Target, an HNH nuclease domain-containing protein from Flammeovirga (possibly a single domain of it): MNKQQQDIAWNKLKPLGKKDPFLWRQDQCGAAIYRYSYGKTTAFGWEVDHIYPKGLQGNITKKAVNGINNSYNLIAMHWKNNKSKSINYPSFNSAVTYDSKKRANVNSNKNFTVNILVQVILRLIFGI

Starting binder, a 125-residue nanobody, numbered sequentially rather than by an antibody scheme: QVQLVETGGGLVQTGGSLRLSCKASGRTFSPPYIGWFRQAPGKERDFVAKILLMLGTTTYADSVKGRFTISRDNASNMVYLLMNNLKPEDTAVYYCAANGGFYGTLTKARYVMYWGQGTQVTVSS

Co-folded model of the target and the binder:
Amino acid sequence: MNKQQQDIAWNKLKPLGKKDPFLWRQDQCGAAIYRYSYGKTTAFGWEVDHIYPKGLQGNITKKAVNGINNSYNLIAMHWKNNKSKSINYPSFNSAVTYDSKKRANVNSNKNFTVNILVQVILRLIFGI
Amino acid sequence: QVQLVETGGGLVQTGGSLRLSCKASGRTFSPPYIGWFRQAPGKERDFVAKILLMLGTTTYADSVKGRFTISRDNASNMVYLLMNNLKPEDTAVYYCAANGGFYGTLTKARYVMYWGQGTQVTVSS
């Protein structure tokens, strides 16, 4: 993912508490991610996730700008949570979440569902 | 990078109306929400209204519901705030605001990623 796509994906997330939102965000599962750990398999490493998974792109019936990489389909995610998500849509299980007392990501296994408005938008742009 | 430019502020009498405009520009992804906050003297920036650009869905603060209308023109990248039946307590600097996604709310100033410069609205009695 290029820098523009990384910026788009990063900016979709809420800040991690009161920390600098350029440096720290919290993914949908609650895991902390660090801006400069992009593409690293480290404690705060993250990737650009396809909200509608790339493995399911065969279900897409409409051409969207940039295809599966359409800006509405990109979000930053902790690499372990992204691996746990796999090709599951619209629901998936977490692998890690942030523990503020330990100031670290810890193991988690909770079910999460893509925000309903995101699901509506992706249905419109992808025809799914 | 999103740039937001507000216009339309001014002085108006109680019971009057104003329409604020926000021009959104940038070479990248348009934010899913654009909204308005206001800051009265000595107060924090408070949420006023937001609109989901793709679907047109609107949300209002209770204090302005029924008096203010947010709308959009996607062809011109404009968002408008029509303010009717203005009261002295509506006096504030009004800011256009945007965030980058759906998982933070555009109803809290701390989640705002992009601010406009602000436009003054003064409601005289």

The site combined a greasy target patch (Y72 and helical L117, V118, V120, I121 and I125) with a more polar stretch running from Q4 through N11 and K12 into a loop. The binder's CDR2 lay on the patch, CDR3 spanned both regions, and CDR1 reached target Q4. Nothing was measured in a lab: all structures and outcomes were computed. Each round mutated the incumbent, the best design so far.

Round 1 tried Y33F+G101H. Binder Y33 in CDR1 had grazed target L117, and G101 in CDR3 had brushed target N11 and K12. The takeaway was that predicted binding deteriorated. The mutant could not be placed reliably, leaving no contacts to inspect. Histidine may have crowded a turn suited to glycine, though the lost tyrosine hydroxyl could also have mattered.

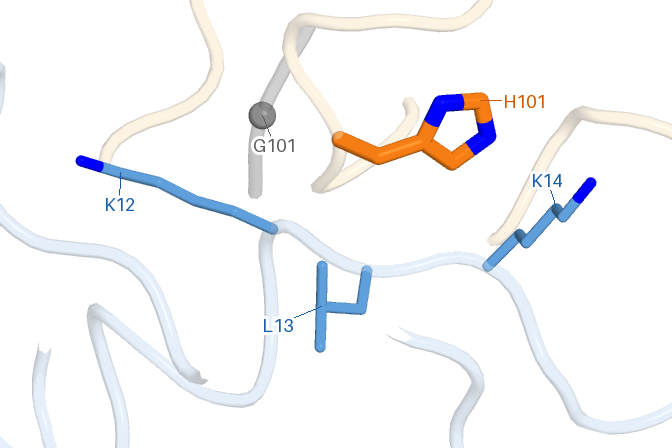
G101H beside target K12, L13 and K14, with the old side chain gray, the new one orange and target residues blue, as in all the close-ups. Dashes in these pictures mark polar contacts in a single prediction; the discussion ignores those that don't recur across predictions.

Round 2 made F102T+R110Q in CDR3. F102 had rested against target Y72, L117 and V118, while R110 hydrogen-bonded to the backbone of target G17. With these built in, the target was expected to find the binder a far looser partner. No trustworthy pose emerged. Small, polar threonine probably covered the patch poorly, and glutamine lacks arginine's reach.

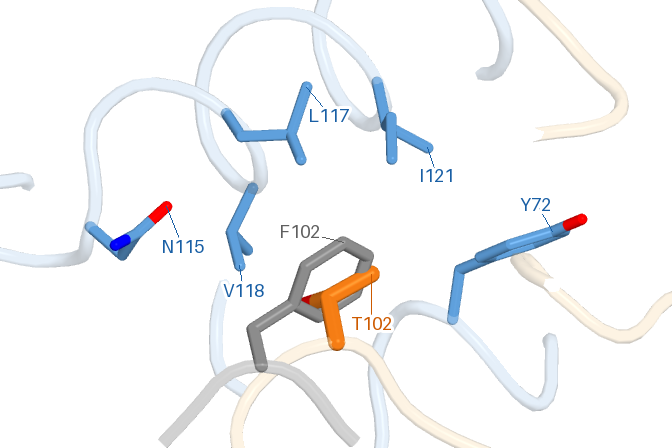
F102T with target Y72, N115, L117, V118 and I121.

Round 3 tested F29P+F102L. F29 in CDR1 had no consistent target contact, whereas F102 sat on the greasy patch. From what the model said, the pair likely diminished binding sharply, and its placement was uncertain. Leucine is hydrophobic but lacks a flat ring, which may have mattered here. Proline could also have distorted CDR1.

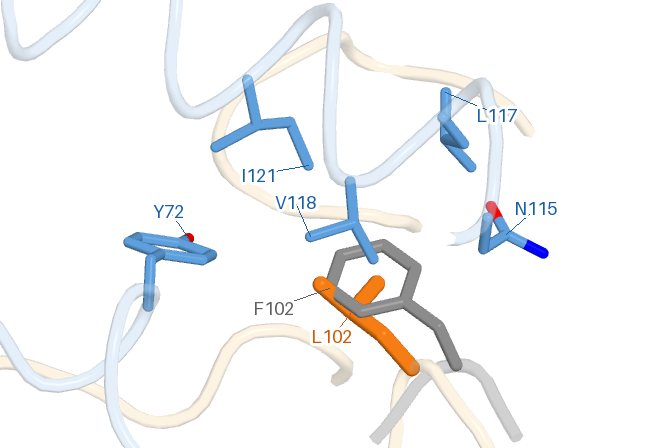
F102L with target Y72, N115, L117, V118 and I121.

Round 4 combined M54A+R110N. M54 in CDR2 had nestled against target Y72, I121 and I125, and R110 had reached the target's G17 backbone. Here the computed verdict was a steep deterioration in binding, with no dependable complex. Alanine probably left hydrophobic space unfilled, while asparagine may have been too short to replace arginine's hydrogen bond.

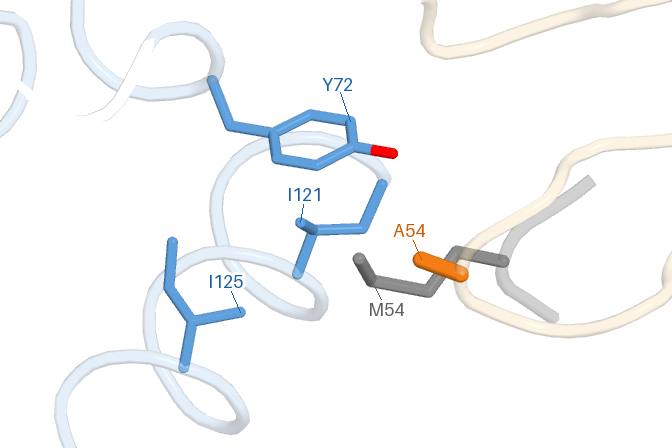
M54A with target Y72, I121 and I125.

Round 5 introduced L55R+Y103L. L55 in CDR2 had leaned on target V120 and I121, and Y103 in CDR3 on target Q28, I75 and N115. The target was predicted to find this a much looser partner, and the docking was unresolved. Arginine would bring charge onto a nonpolar helix face, and leucine would lose tyrosine's ring and hydroxyl. Either could explain the drop.

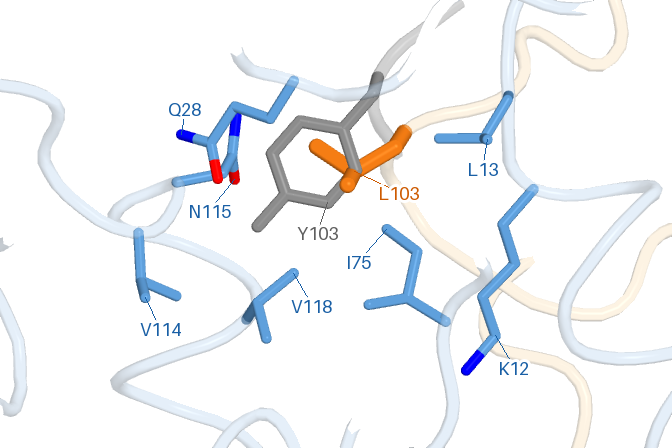
Y103L with target K12, L13, Q28, I75, V114, N115 and V118.

Round 6 replaced adjacent CDR3 glycines through G100Q+G101S. Both had only skimmed target N11 and K12. According to the model, this likely diminished binding, and no arrangement was convincing. Glycine permits close approaches and backbone angles that other residues resist, so even these lightly touching positions may have shaped the loop.

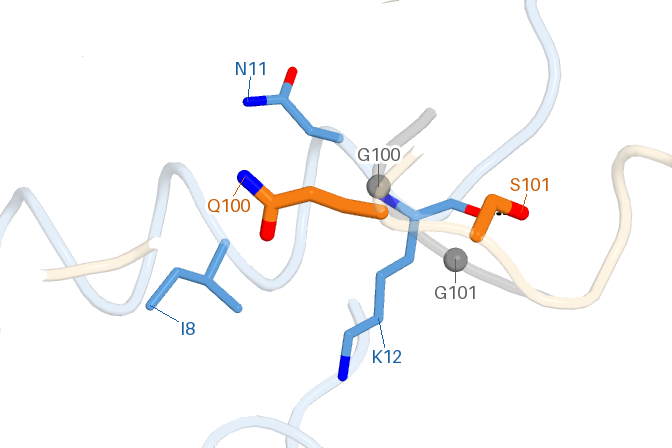
G100Q+G101S with target I8, N11 and K12.

Round 7 paired L55F+Y114I. L55 had touched target V120 and I121, and Y114 in CDR3 had hydrogen-bonded to target N11. The upshot was weaker predicted binding, without a reliable pose. Isoleucine cannot form that side-chain hydrogen bond, and phenylalanine, although greasy, may have fitted the helix less neatly than leucine.

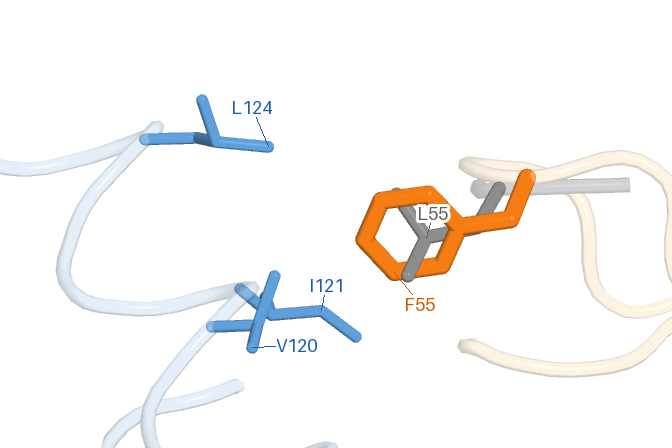
L55F with target V120, I121 and L124.

Round 8 tried G100S+Y114F, at the glycine brushing target N11 and K12 and the tyrosine bonded to target N11. So engineered, the binder was expected to be a looser partner, and its position stayed unclear. Phenylalanine kept the ring without the hydroxyl, hinting that the hydroxyl helped, but serine at 100 could equally have been responsible.

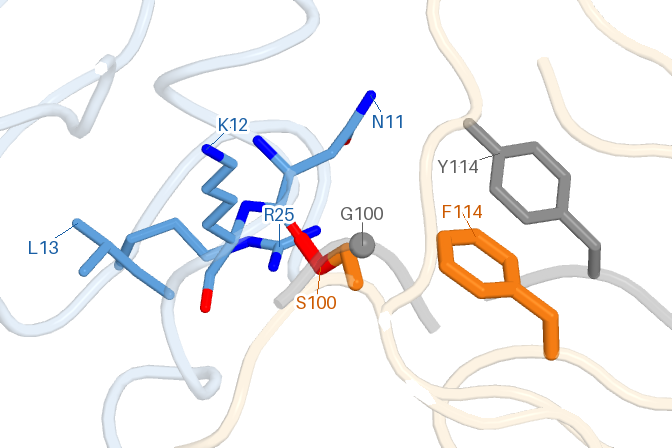
G100S+Y114F with target N11, K12, L13 and R25.

Round 9 made R27V+T28D in CDR1. R27 had grazed target Q4, and T28 had rested against it. From what the model said, these likely had little effect on binding, so the starting design remained the incumbent. V27 lay against target Q4 and formed a hydrogen bond to it involving backbone, while D28 formed one with target S71. The new contacts apparently just offset the old, suggesting a tolerant edge of the interface.

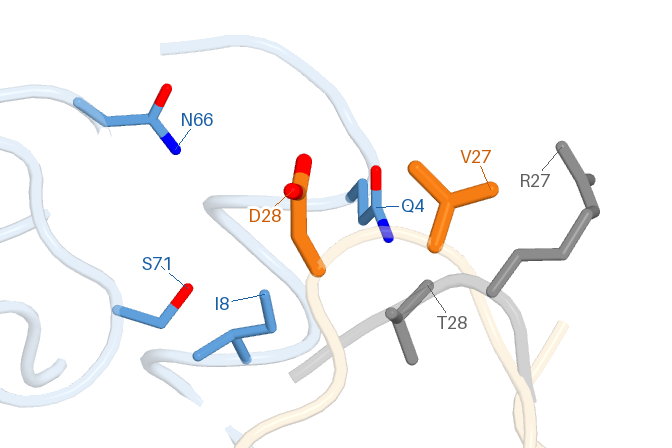
R27V+T28D with target Q4, I8, N66 and S71.

Round 10 tested L55Q+Y111R. L55 had covered target V120 and I121, and Y111 in CDR3 had lain along target K14 and P15. The takeaway was a large predicted loss of binding, with no credible pose. Glutamine would put a polar group on greasy residues, and arginine would swap a ring suited to proline for a positive charge near lysine.

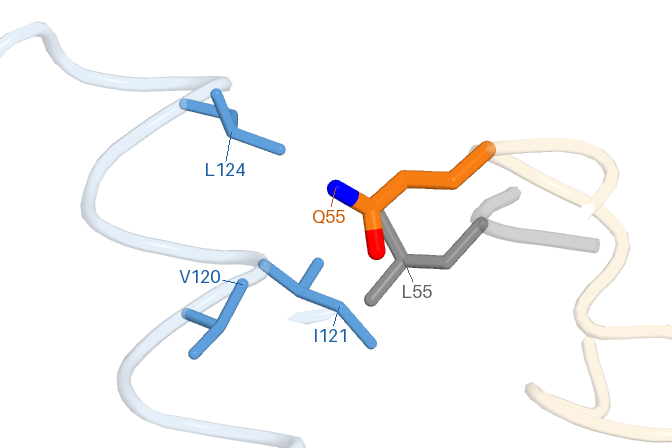
L55Q with target V120, I121 and L124.

Round 11 introduced F29D+P31I in CDR1, where neither old residue touched the target consistently. The target was predicted to find this binder a tighter partner, and it became the incumbent. D29 only brushed target S71 and Y72, and I31 grazed Y72. Elsewhere, binder R27 gained a hydrogen bond to target Q4 and binder S30 met target I8, while binder F102 left target L117. Since the new side chains touched so little, the benefit plausibly came from reshaping CDR1, though neither mutation could be credited alone.

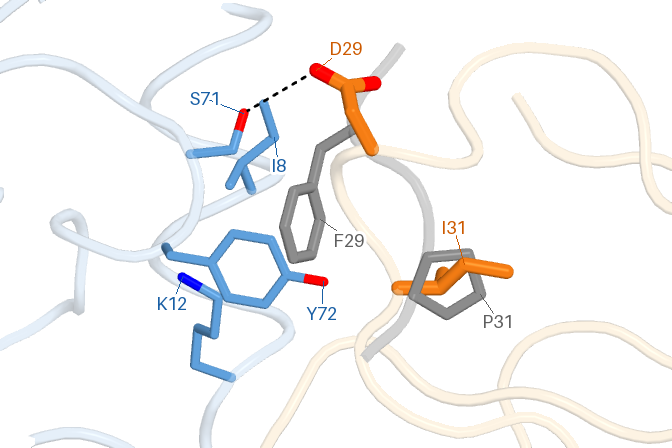
F29D+P31I with target I8, K12, S71 and Y72.

Round 12 applied G100Q+G101S to the new incumbent, in which both glycines still skimmed target N11 and K12. The model indicated that the pair likely diminished binding greatly, again leaving the pose unsettled. A similar result in two backgrounds strengthened the inference that this turn needed at least one of its glycines.

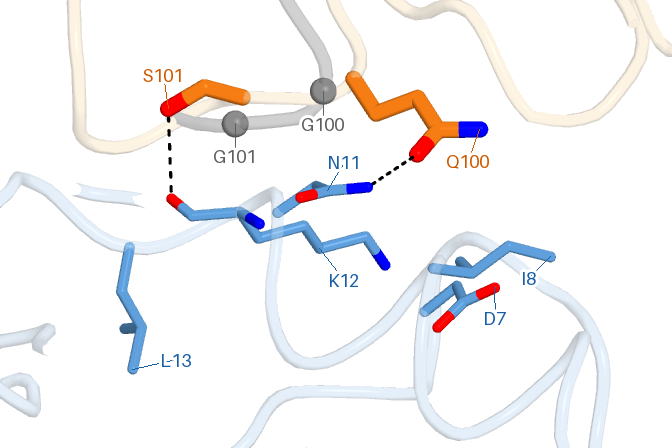
G100Q+G101S with target D7, I8, N11, K12 and L13.

Round 13 combined R27V+Y103K. R27 now touched and hydrogen-bonded to target Q4. Y103 lay against target Q28, I75 and N115 and hydrogen-bonded to the N115 backbone. The computed verdict was much weaker binding, with no secure placement. R27V had been tolerated in round 9, casting suspicion on the flexible, charged lysine, although R27 had since gained a bond to lose.

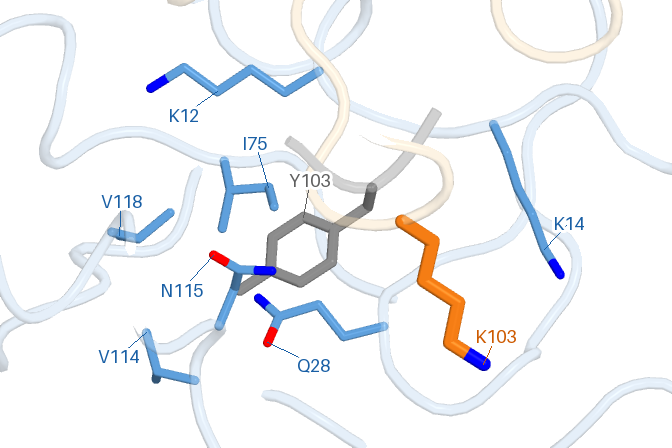
Y103K with target K12, K14, Q28, I75, V114, N115 and V118.

Round 14 paired G100S+F102I. G100 had brushed target N11 and K12, and F102 now contacted target Y72, V118 and I121. The target was expected to find this a far looser partner, and the complex could not be modelled with confidence. Like threonine and leucine, isoleucine may have been a poor substitute for the ring, although each had arrived with a second mutation.

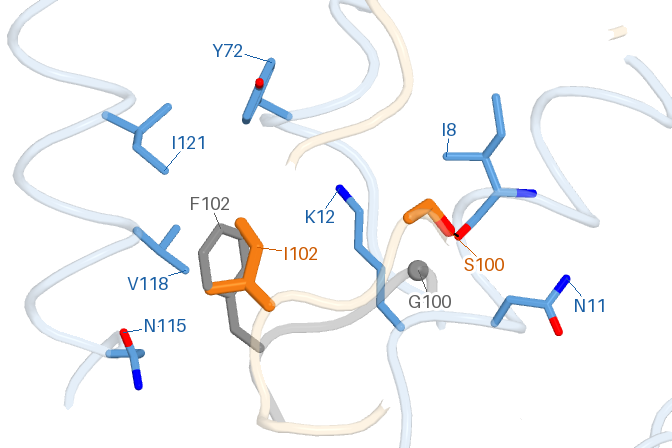
G100S+F102I with target I8, N11, K12, Y72, N115, V118 and I121.

Round 15 made P32F+M54I. P32 in CDR1 had rested on target Y72, and M54 on target Y72, I121 and I125. From what the model said, the pair likely enhanced binding greatly, and it became the incumbent, retaining F29D+P31I. F32 spread across target K12, S71 and Y72, while I54 kept methionine's partners and added target L124. Binder F102 gained contact with target K12 and I51, plus a backbone-to-backbone hydrogen bond with K12. Lost were binder S30's contact with target I8, L55's with target V120 and F102's with target I121. A broad ring and a branched hydrophobe probably filled the surface better and helped seat CDR3, but their contributions were not separated.

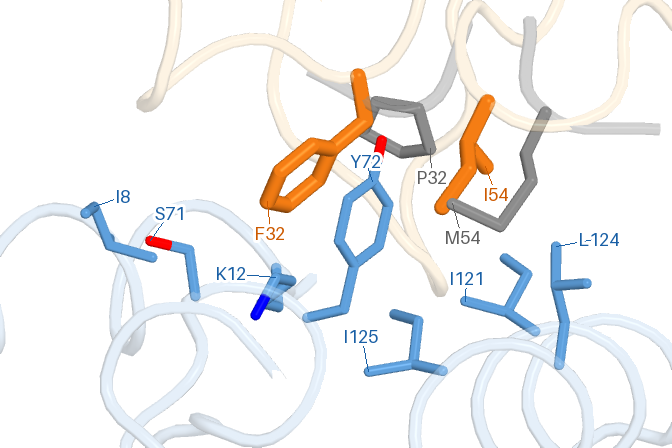
P32F+M54I with target I8, K12, S71, Y72, I121, L124 and I125.

Round 16 tested G101F+Y103L. G101 had grazed target N11 and K12. Y103 had touched target L13, Q28, I75 and N115, hydrogen-bonding to the backbones of target K12 and N115. The takeaway was that predicted binding deteriorated severely. F101 reached target L13 and K14, but L103 contacted just target V118. Binder S30 regained target I8, while F102 lost target I51, R110 its bond to target G17, and Y111 its contact with target K14. The added bulk and missing tyrosine apparently shifted CDR3, costing more than the new contacts repaid.

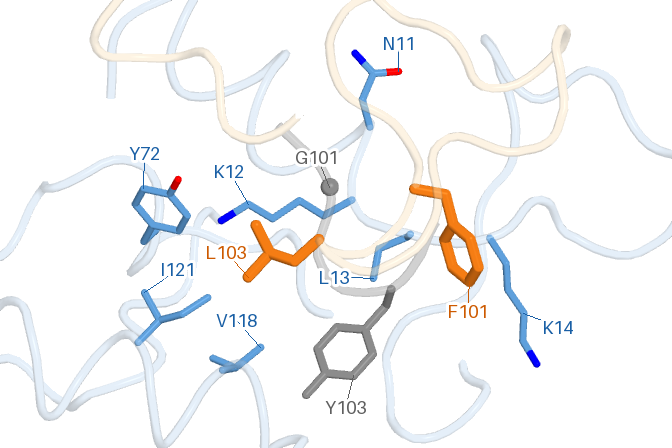
G101F+Y103L with target N11, K12, L13, K14, Y72, V118 and I121, the old binder overlaid on the new pose.

The best design overall came from round 15 and carried F29D+P31I+P32F+M54I. Its interface was confidently modelled, and its predicted binding was far better than that of the start.

Final sequence: QVQLVETGGGLVQTGGSLRLSCKASGRTDSIFYIGWFRQAPGKERDFVAKILLILGTTTYADSVKGRFTISRDNASNMVYLLMNNLKPEDTAVYYCAANGGFYGTLTKARYVMYWGQGTQVTVSS

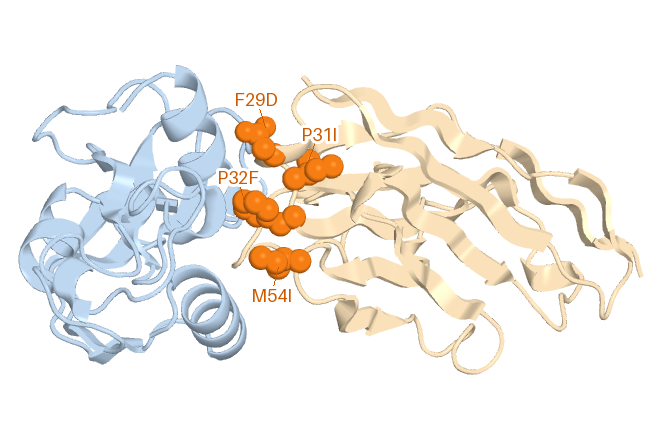
The whole final complex, with the target pale blue, the binder pale orange and side chains that differ from the start as orange spheres.

For this target, the predictions favor hydrophobic coverage of Y72 and the helix bearing I121, bordered by hydrogen bonds. Because mutations came in pairs, single-position preferences remain inferences. In CDR2, binder L52, I54 and L55 supplied the aliphatic side chains for that helix. Aromatic rings suited binder positions 32 and 102, both against target K12 and Y72. Binder Y103 suited the mixed surface around target I75 and N115, and Y111 lay along target K14 and P15. At the edges, binder D29 hydrogen-bonded to target Q4, and R110 reached the target's G17 backbone despite the like charge of nearby target K18.

The predictions favor keeping binder G100 and G101 and, more tentatively, Y114. They argue against shrinking position 54 to alanine, putting polar, charged or bulkier residues at 55, shortening R110, or removing the rings at 102, 103 and 111. CDR1 offered the most room for change, while every design that altered CDR3 was predicted to bind less well.